The target was a DUF995 domain-containing protein.

Target sequence: MKKLIATGLLAGAAFGALAQTAAPAQNFPDGAVAPTAADIRGRLAGKIFTVKLADGGNWRWEYRDDGYFFFNSGGFKDSGKWRTEDGRLCHNGRKVGDSCNSVMEHSNTLHMKRDSGEIVKFEPQ

Starting minibinder sequence: MSLSLEERKAIALRIAREYYGYPADSGFADEILENGEASAEFYFEDEPEKLEYVLDVLRRELGQ

In silico complex, binder last:
């Protein structure tokens, strides 16, 4: 069965580094504020977001009120449970497993730091 | 007369293996039980005949 490519390669992309570049860590924008767990949940629950990557890729995230998420990178799909902590967004994907990322609010937009150090933005649909 | 939770989980595990193509995984079984329609619509959006069939299986076997 061919789970290996999707699991191994895209696990880093969804919740970490896909194209293992040692790029310098980016900083969150000046004036960014760390949201509480409740703030993050209130922003995401029941909504769909697009995330544009520096390499030109696009991610689609759907977050449901019942604690499930659905993730599509165009070539890879995963789903599972999501949860929030103060300043962190965590996913337990069926294919990817557990991953947590630092997040901050700036200009009414949630920003997330990938494991690669890239900062990405959740753009509402 | 009605299916127990354990019986519903066994059905969900079979659906995961047969239609989603992944080994038995209780997390996928829980997703099918708790969000089976949404999960099927998400994973099979580009395969409408398979989607319709899986939704029918979910309805008939799990009452969704």

All structures and outcomes below were computed, and none was confirmed by experiment.

The first variant combined G21→I and F42→Y. Binder G21, in a loop, had no lasting contact with the target, while F42, in helix 2, lay against target F70, F71, N72 and K77 and hydrogen-bonded to K77 through its backbone. Our calculations indicated that the pair strongly disfavored complex formation. No reliable bound arrangement emerged. The added hydroxyl may have fitted poorly, or the loop may have needed glycine's flexibility. The starting design remained the template for further mutations.

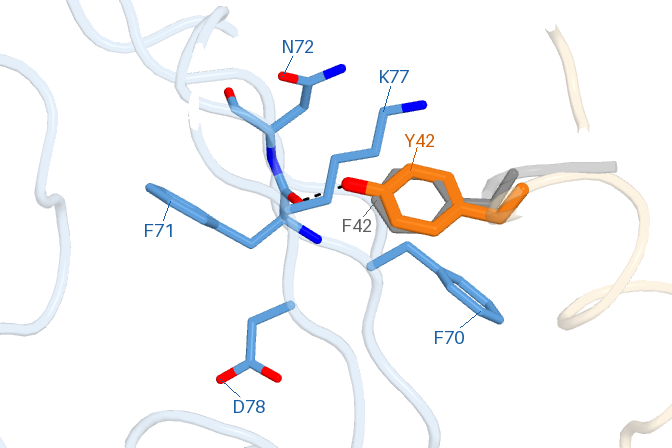
Binder F42→Y beside target F70, F71, N72 and K77, with the old side chain in gray, the new one in orange and target residues in blue. Each close-up shows one of several predicted models, with close polar atoms joined by dashes; only those that persist from model to model count as bonds in the text.

Next came R17→A and S39→P. Binder R17, in helix 1, made no regular contact, and S39, in helix 2, only grazed target F70. The variant was predicted to associate far less readily than the template and was dropped. Its position on the target was uncertain. Proline lacks the backbone NH that a helix relies on and may have distorted helix 2, although R17→A could also have contributed.

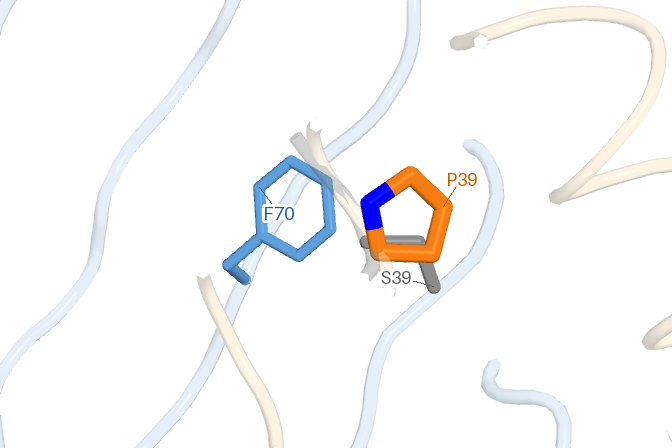
Binder S39→P, laid onto the template's pose, near target F70.

E41→K reversed the charge of a binder residue in helix 2 that had no consistent target partner. The computed verdict on binding was neutral, and the template was unchanged. The lysine found no partner either, which probably explained why the charge mattered so little.

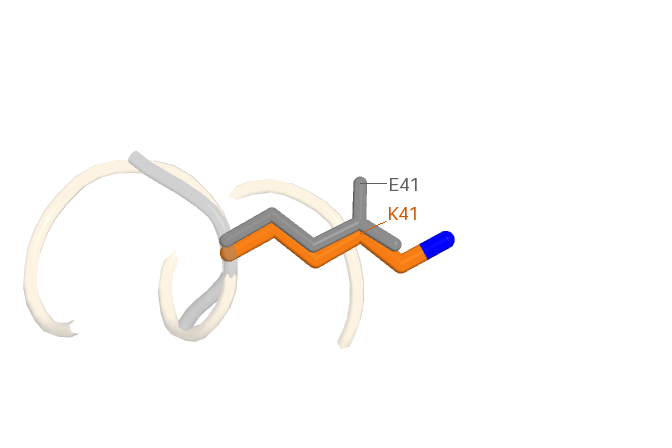
Binder E41→K, with no target residue close enough to be drawn.

F42→W enlarged the binder ring that rested on target F70, F71, N72 and K77. The mutation was informative because, on its own, it severely impaired predicted binding. The variant could not be placed with confidence, so F42 stayed. The indole was probably too large, or the wrong shape, for a site that accommodated a phenyl ring.

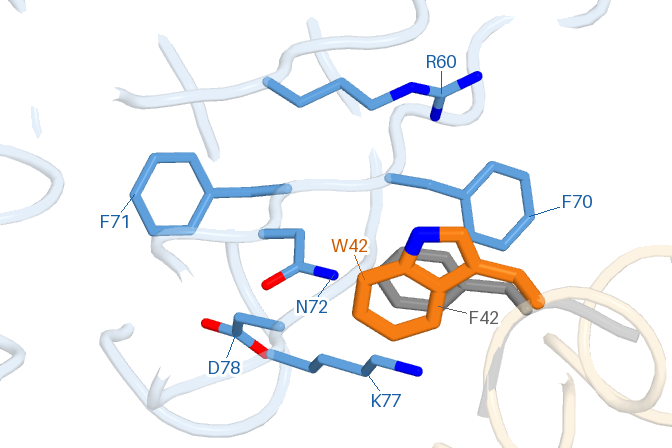
Binder F42→W, laid onto the template's pose, among target R60, F70, F71, N72 and K77.

G27→R replaced a binder loop glycine that lightly brushed target R94. The resulting binder was modelled to engage the target about as tightly as the template did, and it was not adopted. R27 hydrogen-bonded to target N92 and to the backbone of G93 and R94, and leaned on R94, while binder Y22 lost its hydrogen bond to target K95. That loss, or the cost of immobilizing a long side chain, may have offset the new contacts.

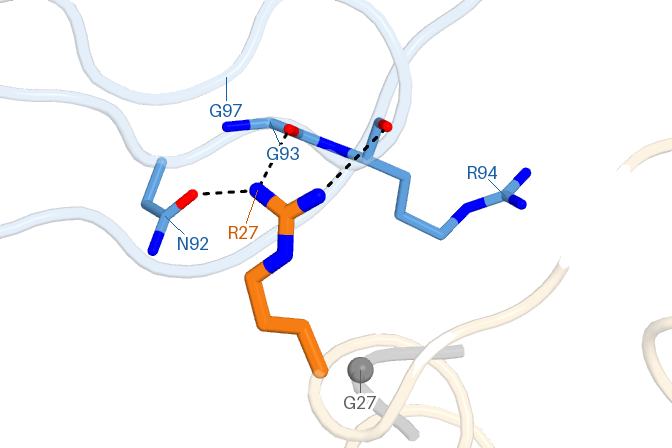
Binder G27→R beside target N92, G93 and R94.

E31→K changed a helix 2 glutamate that lay against target Y68, bonded to it through the binder backbone, and hydrogen-bonded to target S79. Predicted binding was far worse than that of the template, which kept E31. No dependable complex was obtained. A lysine side chain cannot accept hydrogen bonds as glutamate does, and its charge may have been repelled by nearby target K81 and R94.

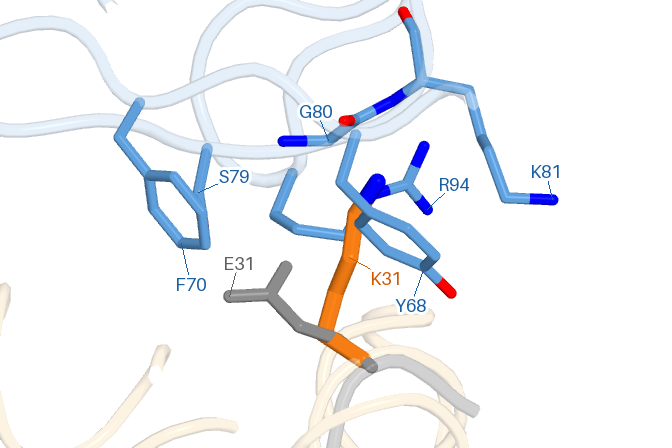
Binder E31→K, laid onto the template's pose, near target Y68, S79, K81 and R94.

G36→M and S39→T were made together in helix 2. Binder G36 had no persistent contact, and S39 just reached target F70. Our calculations indicated that the pair favored complex formation, and this variant became the template. M36 still had no partner, and T39 met F70 only lightly. Elsewhere, binder E45 gained a hydrogen bond to target N72, while binder Y22 lost its bond to target K95 and binder Y43 its packing against target D78. These contacts did not clearly explain the gain. Replacing glycine may have steadied the helix, but neither mutation was tested alone.

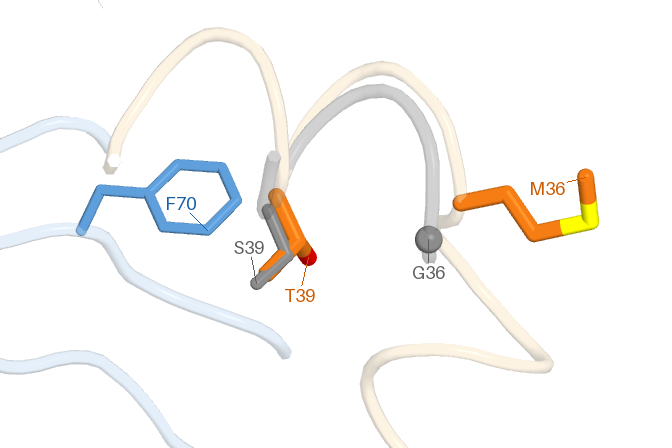
Binder G36→M and S39→T, with target F70.

N35→E altered a helix 2 asparagine that hydrogen-bonded to target R64 and D66 and also rested against R64. The variant was predicted to associate less readily than the new template and was set aside. E35 lay against target Y68 and kept neither bond. Glutamate might have been expected to pair with R64, but the neighboring acidic D66 probably made this a better place for a neutral amide, which can both donate and accept hydrogen bonds.

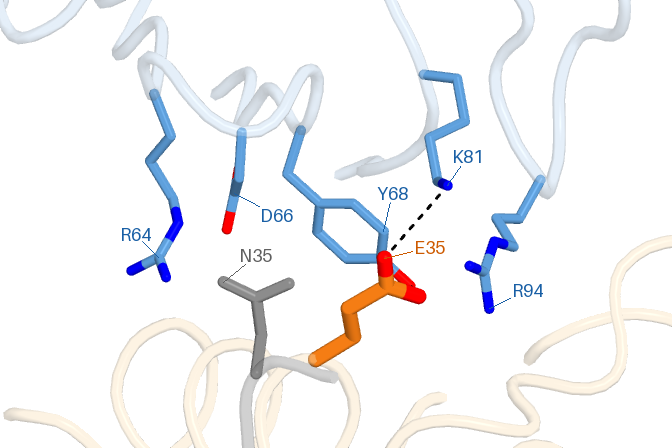
Binder N35→E near target R64, D66 and Y68.

P23→M replaced a binder loop proline that sat against target R94 and K95 and made a backbone hydrogen bond to R94. The computed verdict on binding was strongly unfavorable, so P23 was retained. The variant had no well-defined placement. Proline's ring restricts the backbone and may have held the loop in a shape suited to these target residues, which flexible methionine could not do.

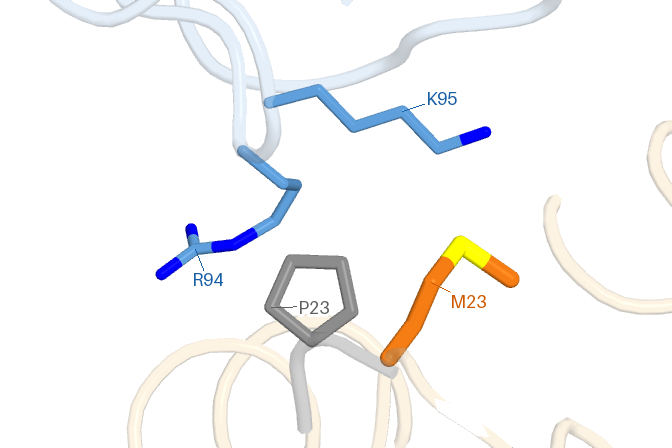
Binder P23→M beside target R94 and K95.

T39→Y and F42→N added a ring at one position of binder helix 2 and removed one a turn later. T39 had skimmed target F70, and F42 had covered target F70, F71, N72 and K77. The pair was notable for greatly impairing predicted binding, and it was discarded. No trustworthy bound structure resulted. Small, polar asparagine probably could not replace the phenyl ring's packing, and Y39 may have crowded the interface.

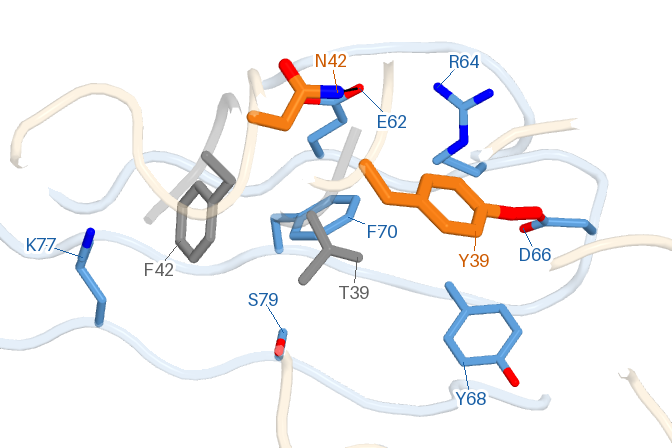
Binder T39→Y and F42→N, with target R64, Y68, F70, K77 and S79.

N35→H returned to the binder asparagine that bridged target R64 and D66. This binder was modelled to engage the target far less tightly than the template did, so N35 stayed. H35 kept a hydrogen bond to D66 and lay against target R64 and Y68, but no longer bonded to R64. Binder A38 also came off target F70, and binder F42 and E45 both lost contact with target N72. The bulkier ring may have disturbed the seating of helix 2 well beyond the mutated site.

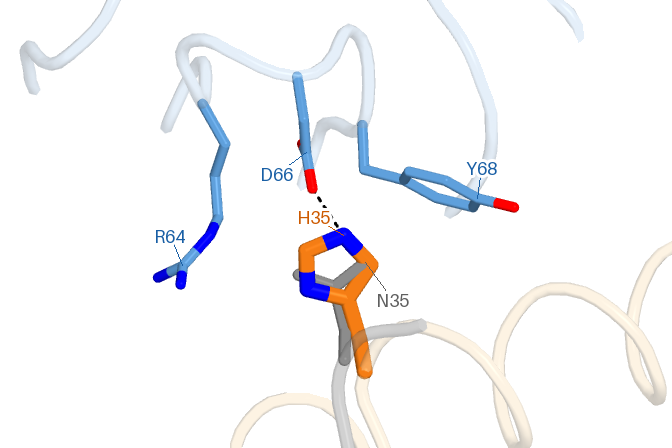
Binder N35→H beside target R64, D66 and Y68.

Y43→L was paired with E45→P. Binder Y43 lay along target K77 and S79 and hydrogen-bonded to R94 and to S79, including its backbone. Binder E45, in the following loop, rested on target K77, formed a salt bridge with it and hydrogen-bonded to target N72. Predicted binding was far worse than that of the template, which was kept. The complex was poorly defined. Neither new side chain could supply those polar interactions, a likely cause, though the share of each was unknown.

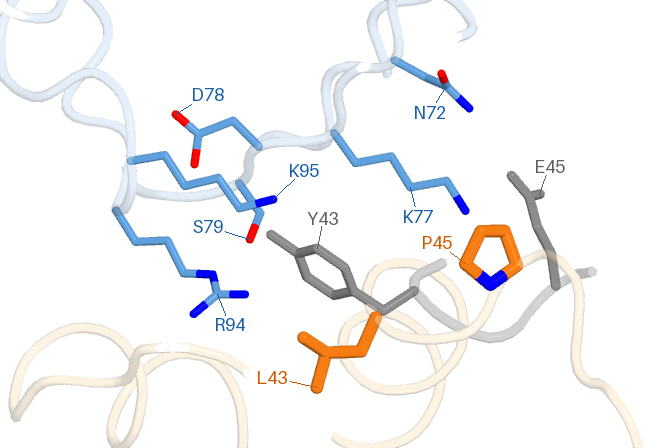
Binder Y43→L and E45→P, laid onto the template's pose, near target N72, K77, S79 and R94.

G21→D and N35→Y changed a binder glycine that now grazed target R94 and the asparagine bonded to target R64 and D66. Our calculations indicated that the pair strongly disfavored complex formation, and it was not carried forward. The binder shifted, with D21 brushing target K95 and Y35 bonding to D66 while lying against D66 and Y68. Binder E34 lost its hold on target Y68, as did binder A38 on target F70. As with histidine, a ring at position 35 may have displaced helix 2, although G21→D could not be excluded as a cause.

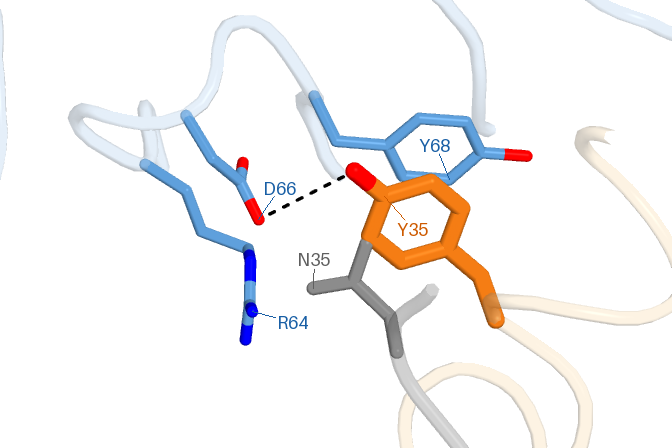
Binder N35→Y beside target R64, D66 and Y68.

E31→Y put an aromatic ring in place of the binder glutamate that touched target Y68 and hydrogen-bonded to target S79. The variant was predicted to associate far less readily than the template and was dropped. It had no convincing docked position. Since neutral tyrosine fared poorly, as lysine had, charge repulsion was unlikely to be the whole explanation, and the carboxylate itself probably suited this basic part of the target.

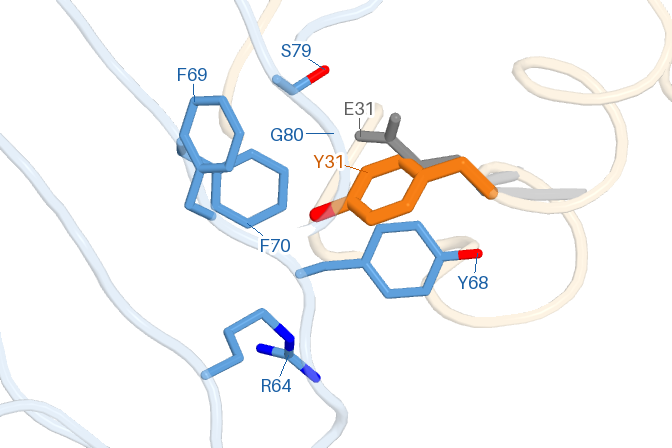
Binder E31→Y, laid onto the template's pose, near target R64, Y68, F70 and S79.

F42→Y and Y43→E changed adjacent aromatic residues of the binder. F42 had contacted target F70, F71, N72 and K77, and Y43 had contacted target K77, S79 and R94. The computed verdict on binding was strongly unfavorable, and the template stood. No new contacts could be assigned reliably. Glutamate probably lacked the reach and flat surface of Y43. F42→Y had again come with another mutation, so its own effect remained unresolved.

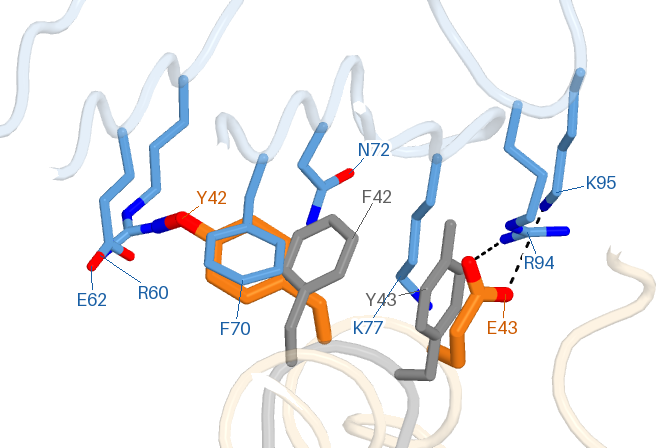
Binder F42→Y and Y43→E, with target F70, N72, K77, R94 and K95.

Y20→Q and F42→H altered a helix 1 tyrosine in marginal contact with target R94 and the binder phenylalanine seated on target F70, F71, N72 and K77. The pair merited a look because it sharply impaired predicted binding, and it was not kept. The binding arrangement was uncertain. Histidine is smaller and more polar than phenylalanine, so the result fitted a preference for a plain phenyl ring, though losing Y20 may also have mattered.

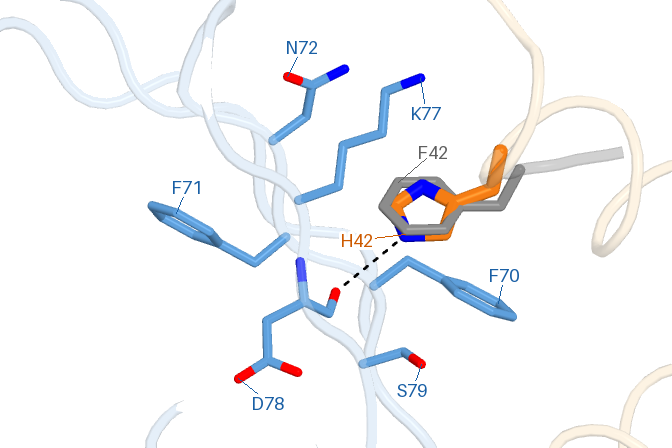
Binder F42→H among target F70, F71, N72 and K77.

F28→H changed a binder loop phenylalanine that leaned on target R94. Predicted binding was better than that of the template, and the variant took its place, carrying M36 and T39 along. H28 still lay against R94, but the binder had repositioned. Binder Y20 gained a backbone hydrogen bond to target K95, binder Y22 bonded to target S79, and binder E31 moved from target Y68 and S79 to K81. Binder E34 lost its hydrogen bond to target Y68. The gain probably came from this rearrangement, although the contact made by H28 did not reveal why it occurred.

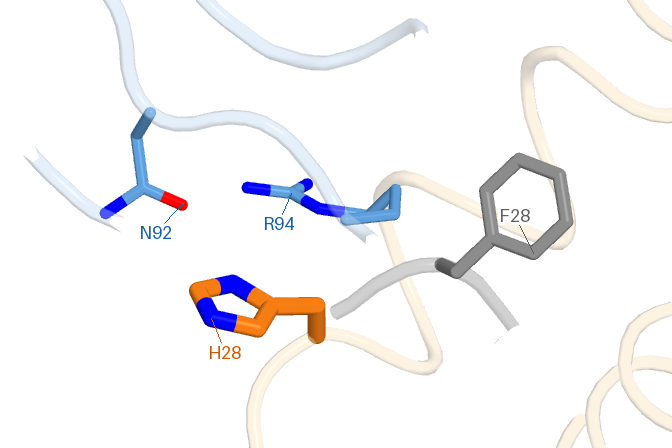
Binder F28→H near target N92 and R94, with the old binder laid onto the new pose.

Y22→F and Y43→L replaced two binder tyrosines. In the new template, Y22 hydrogen-bonded to target S79 and lay against target R94 and K95. Y43 rested on target K77 and K95, with backbone-mediated hydrogen bonding to K77 and a bond to K95. This binder was modelled to engage the target far less tightly than the template did, so both tyrosines stayed. It could not be positioned reliably. Losing the hydroxyls, or the ring at position 43, may have been responsible.

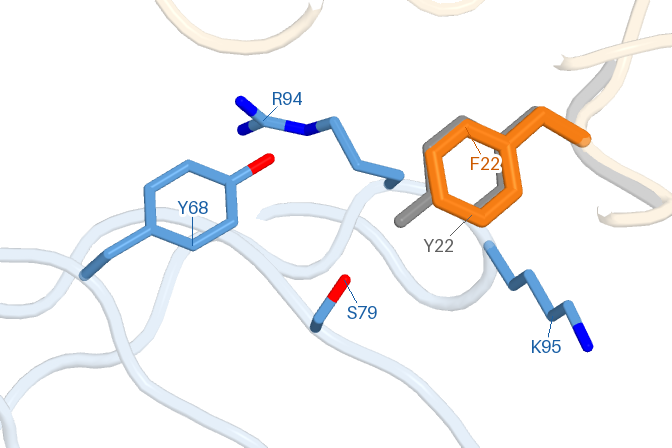
Binder Y22→F, laid onto the template's pose, near target Y68, S79, R94 and K95.

A38→Y and T39→L enlarged two residues of binder helix 2. A38 had only brushed target R64 and F70, and T39 had skimmed target Y68, F70 and S79. Our calculations indicated that the pair disfavored complex formation, and the template was retained. Y38 found no lasting partner, and L39 only grazed S79. Binder Y43 gained packing against target D78 and hydrogen bonds to S79 but lost its backbone bond to target K77. Binder I32 came off target R94, and binder F42 off target N72. The extra bulk seemed to unsettle neighboring contacts while adding little of its own.

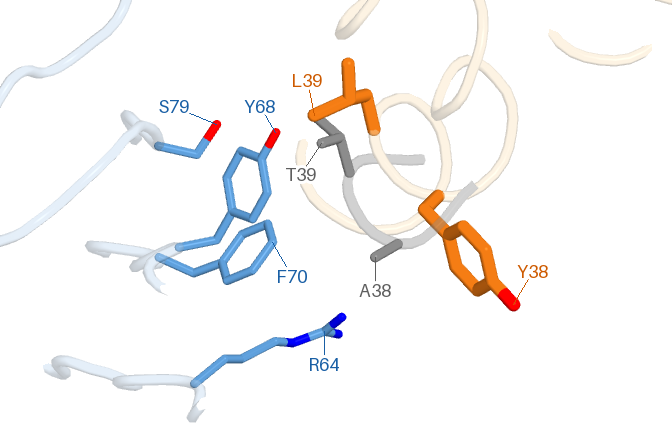
Binder A38→Y and T39→L, with target R64, Y68, F70 and S79.

The best design overall carried F28→H, G36→M and S39→T. It was predicted to bind far better than the starting design, and its interface was modelled with confidence.

Final minibinder sequence: MSLSLEERKAIALRIAREYYGYPADSGHADEILENMEATAEFYFEDEPEKLEYVLDVLRRELGQ

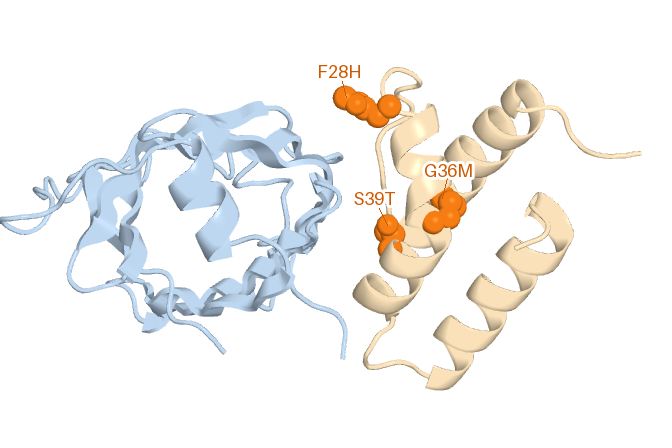
The whole final complex, with the target in pale blue, the binder in pale orange and the side chains that differ from the start as orange spheres.

The predictions favored a binder that laid helix 2 across the target's strands and brought the preceding loop against target R94 and K95. On the strands, they favored phenylalanine at binder position 42, seated on target F70, F71, N72 and K77. Every variant that replaced it fared far worse, although only tryptophan was tested alone. Beside it, binder Y43 offered packing and hydrogen bonds to target K77 and K95, and binder E45 supplied an acid for K77. The evidence for these two came from their contacts and from paired mutations.

Around the target's basic K81, R94 and K95, the predictions favored glutamate at binder position 31, which ended against K81 and in a salt bridge with R94. They also favored proline at binder position 23 and histidine over phenylalanine at 28. Binder Y22 and I32 provided packing against R94, with Y22 also bonding to target S79 and the backbone of binder Y20 to target K95. At binder position 35, compact, neutral asparagine was preferred to an acid or a ring, though those comparisons preceded the shift that left it against target Y68. Binder M36 and T39 were favored as a pair despite little direct contact.

The predictions argued against lysine or tyrosine at binder position 31 and, from paired mutations only, against proline within helix 2, bulky residues at 38 and 39, and removal of the interface tyrosines. Extra hydrogen bonds from an arginine at binder position 27 brought no predicted advantage. What they favored was keeping the aromatic and acidic contact residues while making changes around them.